# Mutating a nanobody against an ANR family regulator

The surface this nanobody covers runs across helices and loops of its target to the C-terminal phenylalanine, mixing hydrophobic side chains, basic residues and exposed backbone. The target is an ANR family transcriptional regulator from Pasteurellaceae, possibly just one domain of it. All structures and binding outcomes here come from computer prediction, and none has been measured.

Target sequence: MNKNINNFNRFKYYSEQAAKNERCGELQDAKEQWAIAELNAPGVKNREWCKYRAKFCERVLSKPF

Starting nanobody: DVQLVESGGGSVQAGGSLRLSCAASGKGFTILKMGWFRQAPGKEREGVAAGLASDGRTYYADSVKGRFTVSLDNAENTVYLQMNSLKPEDTALYYCAAIVTLSSGGYTIDFYQYWGQGTQVTVSS

Computed backbone of the complex, before any changes:
Amino acid sequence: MNKNINNFNRFKYYSEQAAKNERCGELQDAKEQWAIAELNAPGVKNREWCKYRAKFCERVLSKPF
Amino acid sequence: DVQLVESGGGSVQAGGSLRLSCAASGKGFTILKMGWFRQAPGKEREGVAAGLASDGRTYYADSVKGRFTVSLDNAENTVYLQMNSLKPEDTALYYCAAIVTLSSGGYTIDFYQYWGQGTQVTVSS
């Protein structure tokens, strides 16, 4: 076993990174990290929140107006 | 909060040029995107051009592509609109708008939260 991956909280890590990037305006990185956080979310509310924030980042990036 | 102030509007003849600027001021915000919108009398407001702060990506309405250039100066929180080859159809009140994040938090559903009061552009034939 290369490392104790079960001790690494992927949801906490990626959601915190996504929020940090979103606050700094790095929306492409934030979108990708929200998507990873969504896949690792421990419940429906957290999953839907990650999905919602990823959608916000994508809309700012892709919609002209 | 954030205040947007436009400048540079005026009257020109068709074929002429104008340069608009809009500075965002205030505390506790980061610009995500700034853009220009316009509204002619009796018409709905429409998007004209926008710039993304993170990578400098730009967006244009089809009606202005090739004639208008938007640029965003992240250091000055200022967006510019260079308008060349102006036509009478470009006559409108031009608004600056911004999408921001606030350092104090809070979530917004609306894209452009902050708007200037507008600057008039009049193009005569």

Residues are numbered sequentially along each chain, without an antibody numbering scheme. Each mutant is made from, and compared with, the working design, meaning the best one so far.

## T30P and L52W

Does binding survive T30P and L52W intact?

Prediction: No, it weakens greatly. In the starting design, T30 in CDR1 grazes the target's R23 and C24, and L52 in CDR2 grazes its V60 and L61. The mutant cannot be placed on the target with confidence. Proline may distort CDR1, or tryptophan may be too bulky for its site, but the pair does not show which. Neither mutation is kept.

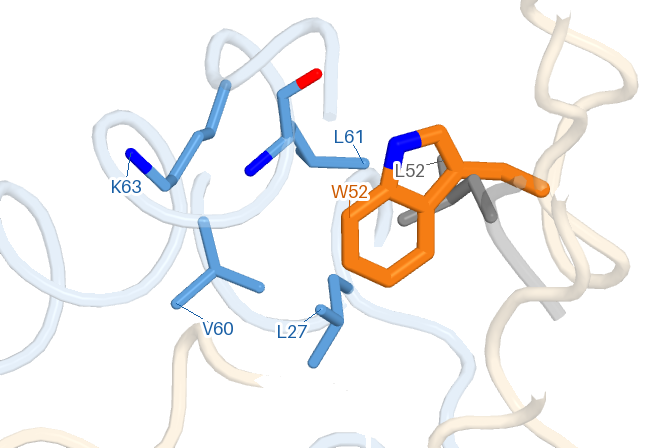
L52W near target L27, V60, L61 and K63, with the old side chain gray, the new one orange and target residues blue. Throughout, dashed lines are the polar contacts of just the one model drawn; the description keeps to bonds found in a majority of the models.

## T30W and F111G

Are T30W and F111G likely to be harmful to binding?

Prediction: Yes, likely harmful. W30 settles against the target's R23, which threonine only brushes. In CDR3, however, F111 lies against target F56, R59 and V60, and glycine holds no lasting contact there. Uncovering that largely hydrophobic patch plausibly costs more than tryptophan adds, though the two effects are not separated. The working design stands.

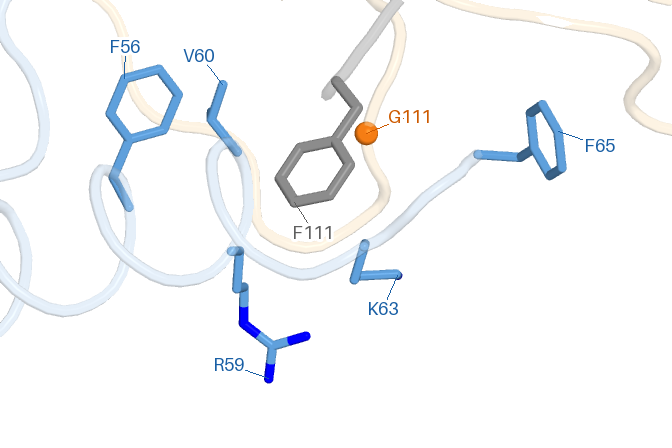
F111G beside target F56, R59, V60, K63 and F65.

## L32G

What is the consequence of L32G for target engagement?

Prediction: Probably weaker engagement. L32 in CDR1 rests on the target's G25 and L27, and glycine gives up that hold. The binder's F111 also loses touch with target R59. Binder T30, S54 and Y107 pick up contacts with target C24, E26 and E22 respectively, but these apparently do not replace the hydrophobic fit of leucine. L32 stays.

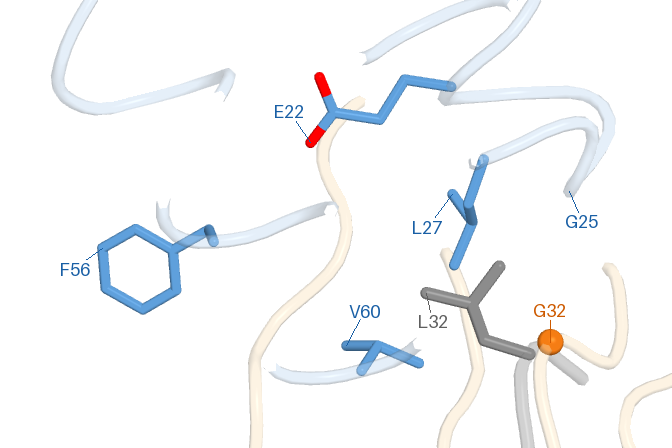
L32G among target E22, G25, L27, F56 and V60.

## T30I and R57Y

Is the mutant with T30I and R57Y going to bind the target worse?

Prediction: Yes, worse. I30 skims the target's R23 and C24 just as threonine does. In CDR2, R57 donates a hydrogen bond to the backbone of target L61, whereas the shorter, stiffer tyrosine finds no stable contact. The binder's L32 also slips off target G25. The missing hydrogen bond is the likelier cause, although T30I may contribute. Both mutations are dropped.

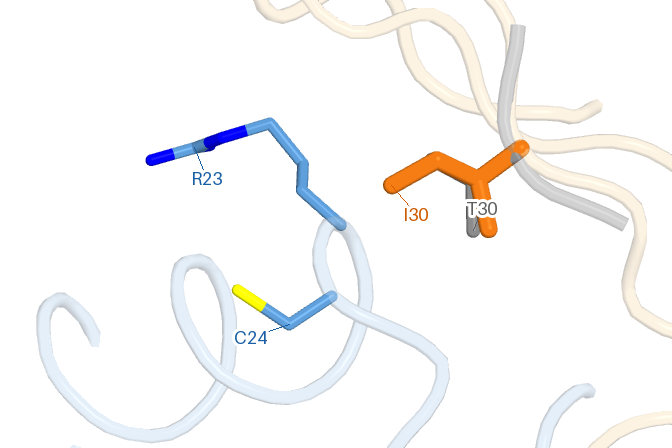
T30I next to target R23 and C24.

## T101K

Does T101K rate as positive, negative or null for affinity?

Prediction: Negative, most likely. T101 in CDR3 lies at the fringe of the target's E22 and R23. Lysine reaches far enough to lean on R23, and the binder's Y112 gains a hydrogen bond to the backbone of target P64. These added contacts do not explain the decline. One possibility is repulsion, since lysine sits against a positive arginine without pairing with E22. The mutation is not kept.

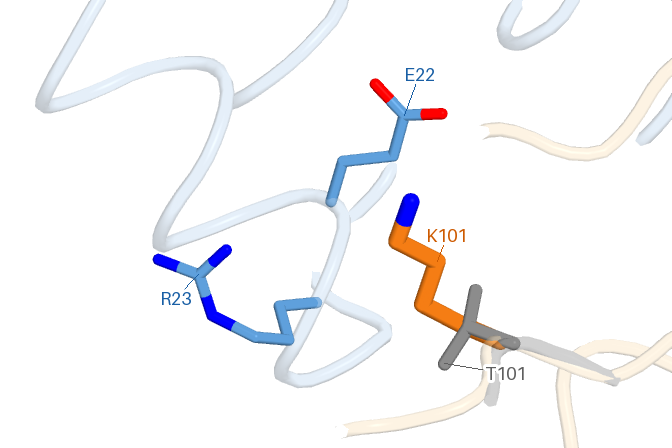
T101K next to target E22 and R23.

## Y112I

Suppose someone swaps in Y112I. Would that be an upgrade for binding?

Prediction: No, a large downgrade. Y112 in CDR3 lies against the target's terminal F65, as do the binder's F37 and A50. With isoleucine, no reliable bound arrangement emerges. Isoleucine is hydrophobic but lacks a broad, flat ring, so hydrophobicity alone seems insufficient here. Y112 stays.

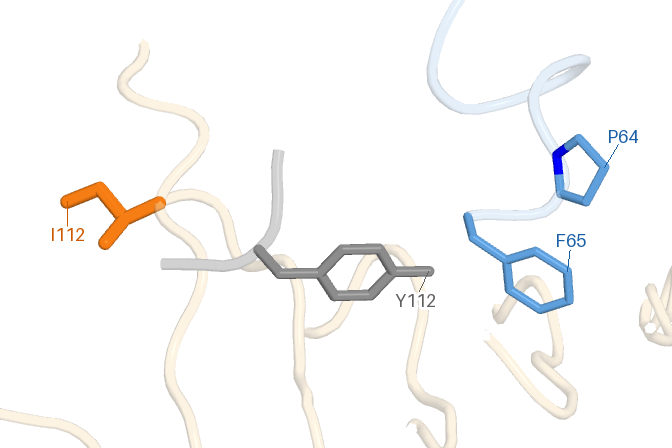
Y112I laid onto the earlier design's pose, beside target P64 and F65.

## F111W

Does binding survive F111W intact?

Prediction: Yes, intact and about unchanged. Tryptophan keeps this CDR3 position's contacts with target R59 and V60 but leaves F56. It extends instead to K63 and F65, and hydrogen bonds to the F65 backbone. The binder's Y112 also bonds to the backbone of target P64. The gains and the loss appear to cancel, suggesting that either aromatic ring can serve. The working design keeps F111.

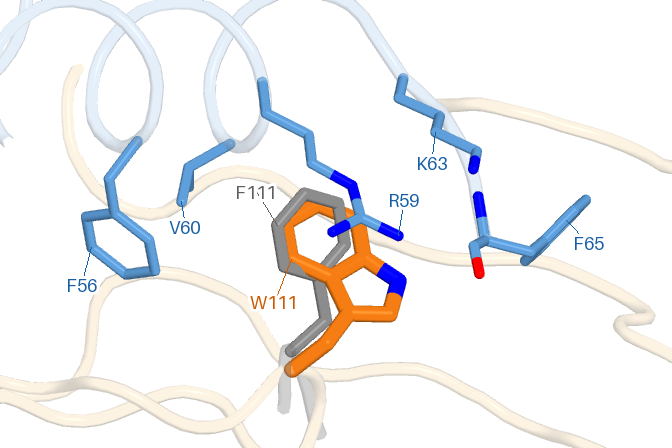
F111W beside target F56, R59, V60, K63 and F65.

## Y112D

Is Y112D likely to be harmful to binding?

Prediction: Yes, likely very harmful. The tyrosine's contact with target F65 gives way to a complex too uncertain to interpret. Aspartate is short and charged, a poor partner for a phenyl ring. Since isoleucine fares badly too, the shared problem is probably loss of the aromatic side chain. The mutation is discarded.

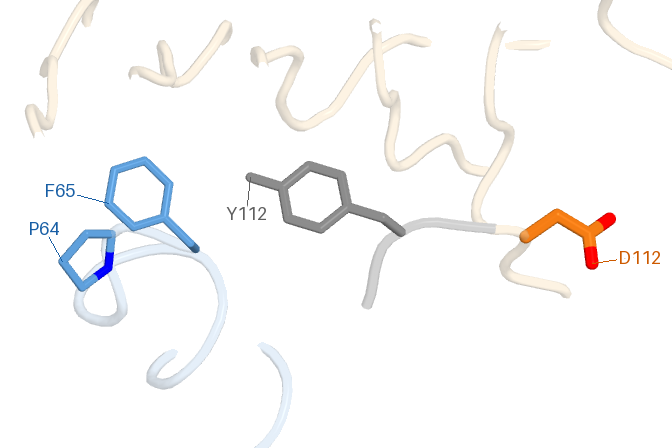
Y112D laid onto the earlier design's pose, beside target P64 and F65.

## K33G and S54F

What do K33G and S54F mean for target engagement?

Prediction: Probably much weaker engagement. K33 in CDR1 lies along the target's V60 and hydrogen bonds to the backbone of V60 and K63, while S54 in CDR2 only brushes target G25. The mutant has no dependable position on the target. Lysine suits the exposed carbonyls at the end of a helix, so its removal is a likely cause, though the bulky F54 could also interfere. Neither is carried forward.

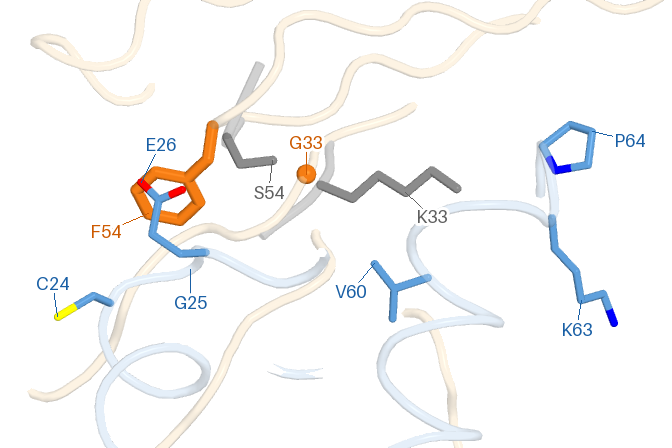
K33G and S54F laid onto the earlier design's pose, near target C24, G25, E26, V60, K63 and P64.

## K33E and R57L

Is the mutant with K33E and R57L going to bind the target worse?

Prediction: Yes, far worse. The binder's K33 and R57 both donate hydrogen bonds to target backbone, at V60 and K63 for the lysine and L61 for the arginine. Neither new side chain can do so, and glutamate would bring negative charge toward carbonyl oxygens. The mutant's placement is unresolved, and the loss cannot be assigned to either mutation alone. The working design stands.

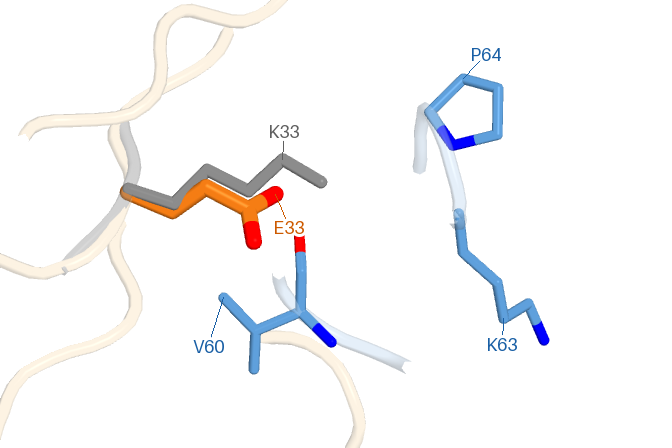
K33E laid onto the earlier design's pose, beside target V60, K63 and P64.

## L52V

Does L52V rate as positive, negative or null for affinity?

Prediction: Positive, most likely. Leucine at this CDR2 position only skims the target's V60 and L61, yet the smaller valine sits snugly on L61. Its neighbors close in as well: binder R57 now rests on L61, and binder Y59 meets target S62 and hydrogen bonds to its backbone. A compact side chain seems to let CDR2 seat more closely, which also fits the poor showing of the mutant containing W52. L52V joins the working design.

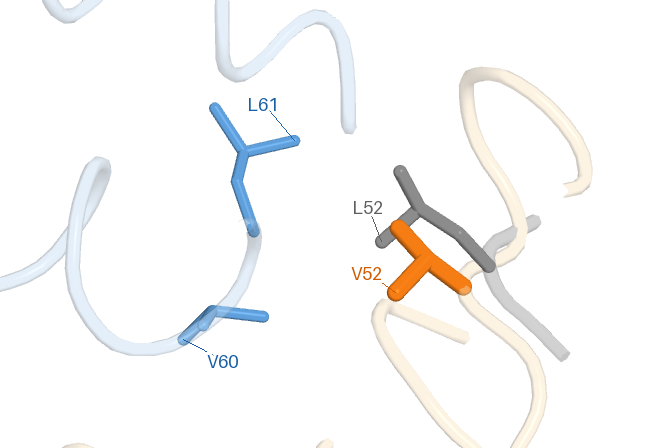
L52V next to target V60 and L61.

## S54T and I109T

Suppose someone swaps in S54T and I109T. Would that be an upgrade for binding?

Prediction: No, a downgrade. S54 in CDR2 has only glancing contact with target G25, L27 and L61, whereas threonine presses on G25 and hydrogen bonds to its backbone. In CDR3, T109 stays as loosely associated with target Y52 and F56 as isoleucine is. The binder's D110 gains a salt bridge to target K63. The contacts look favorable and leave the decline unexplained. Both mutations are dropped.

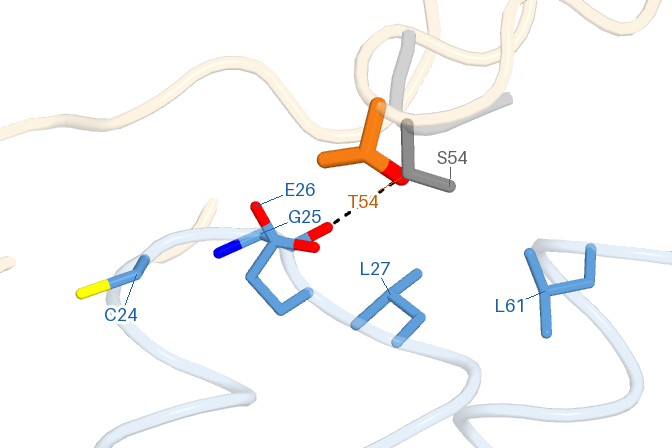
S54T near target C24, G25, E26, L27 and L61.

## T101S and I109D

Does binding survive T101S and I109D intact?

Prediction: Yes, and it improves. In the working design, T101 now rests on the target's R23. Serine keeps that contact and adds a hydrogen bond to the R23 backbone. Where I109 merely grazes target Y52 and F56, aspartate hydrogen bonds to Y52 and forms a salt bridge with R59. Elsewhere, binder Y59 gains contact with target K63, and binder T108 leaves target F56.

A carboxylate suits a neighboring hydroxyl and arginine, and a small serine may approach the backbone more easily. Either could account for the gain, and both mutations enter the working design.

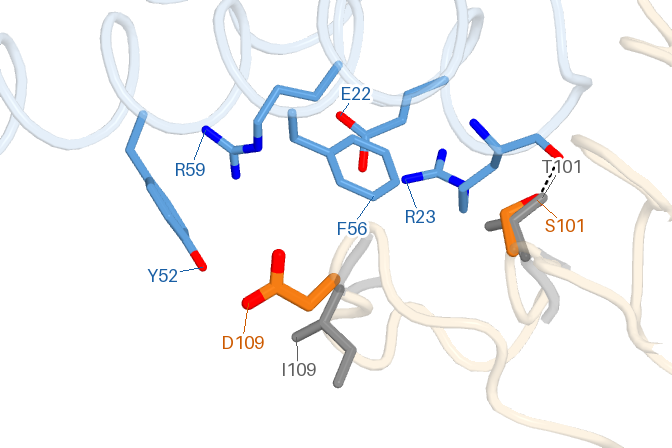
T101S and I109D with target E22, R23, Y52, F56 and R59.

## T108S

Is T108S likely to be harmful to binding?

Prediction: No, likely neutral. This CDR3 residue hydrogen bonds to the target's R53 through its own backbone, which serine does equally well. Serine also touches target F56, with no clear benefit. Because the bond comes from the main chain, the methyl group of threonine probably matters little. T108 is retained.

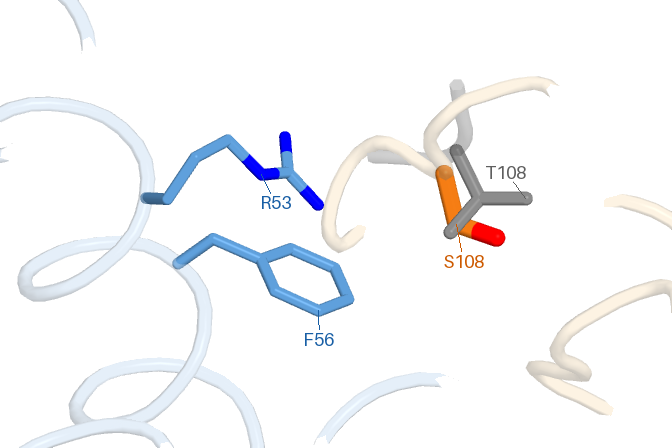
T108S next to target R53 and F56.

## K33R and D109I

What is the consequence of K33R and D109I for target engagement?

Prediction: Probably much weaker engagement. R33 preserves the lysine's contacts with target V60 and K63 and adds a hydrogen bond to the backbone of P64. Returning binder position 109 to isoleucine removes the bond to target Y52 and the salt bridge to R59, leaving only a light touch on F56. Binder T108 regains its contact with F56.

The lost polar contacts are the most visible explanation, but the larger arginine may carry a cost of its own. Neither mutation is kept.

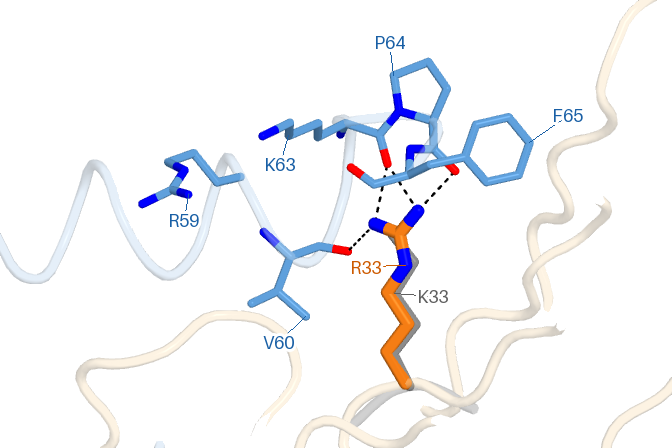
K33R beside target R59, V60, K63, P64 and F65.

## K33D and Y112P

Is the mutant with K33D and Y112P going to bind the target worse?

Prediction: Yes, far worse. Aspartate cannot replace the hydrogen bonds from binder K33 to the backbone of target V60 and K63. Proline removes the ring that meets target F65 and may bend CDR3. No trustworthy complex results, and either mutation could be responsible. The working design stands.

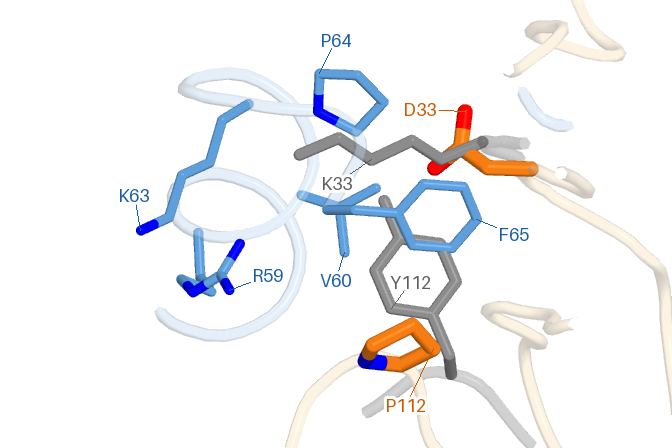
K33D and Y112P laid onto the earlier design's pose, near target R59, V60, K63, P64 and F65.

## What the target wants from a binder

The best design carries L52V, T101S and I109D. It is predicted to bind far better than the starting nanobody, with moderate confidence in the modelled interface.

Final sequence: DVQLVESGGGSVQAGGSLRLSCAASGKGFTILKMGWFRQAPGKEREGVAAGVASDGRTYYADSVKGRFTVSLDNAENTVYLQMNSLKPEDTALYYCAAIVSLSSGGYTDDFYQYWGQGTQVTVSS

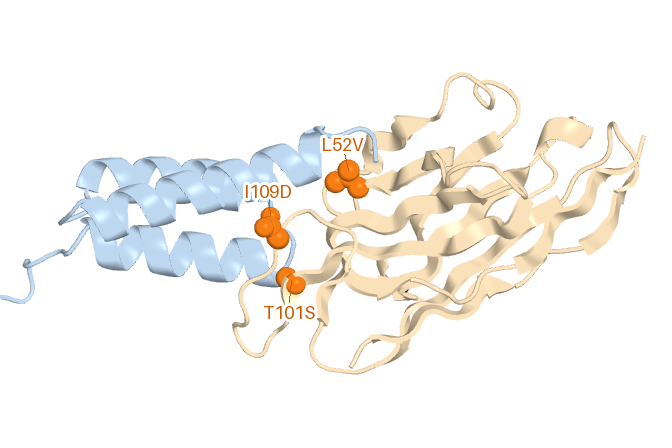
The whole final complex, with the target pale blue, the binder pale orange and side chains that differ from the start as orange spheres.

Around the target's C-terminus, the predictions favor aromatic rings against F65, supplied by binder Y112 and F37. They also favor hydrogen bond donors for the target backbone from V60 to K63, supplied by binder K33, R57 and Y59. Every mutant that alters K33 is predicted to bind far worse, though each carries another mutation too.

Hydrophobic contacts need the appropriate size: leucine at binder position 32 for target G25 and L27, and a compact valine at 52 near target L61. Phenylalanine and tryptophan fare alike at binder position 111, although in the final model it is D110 that lies against target F56 and R59.

The target's basic residues appear to welcome acidic partners, with binder D109 pairing with R59 and D110 with both R59 and K63. A small serine at binder position 101 suits the R23 backbone, while binder Y107 covers target W49 and R53.

The predictions argue against removing the ring at binder position 112, shrinking L32 to glycine, placing lysine at 101, or giving up the donors at 33 and 57. Extra contacts alone are a poor guide, since several mutants gain them without any predicted gain in affinity.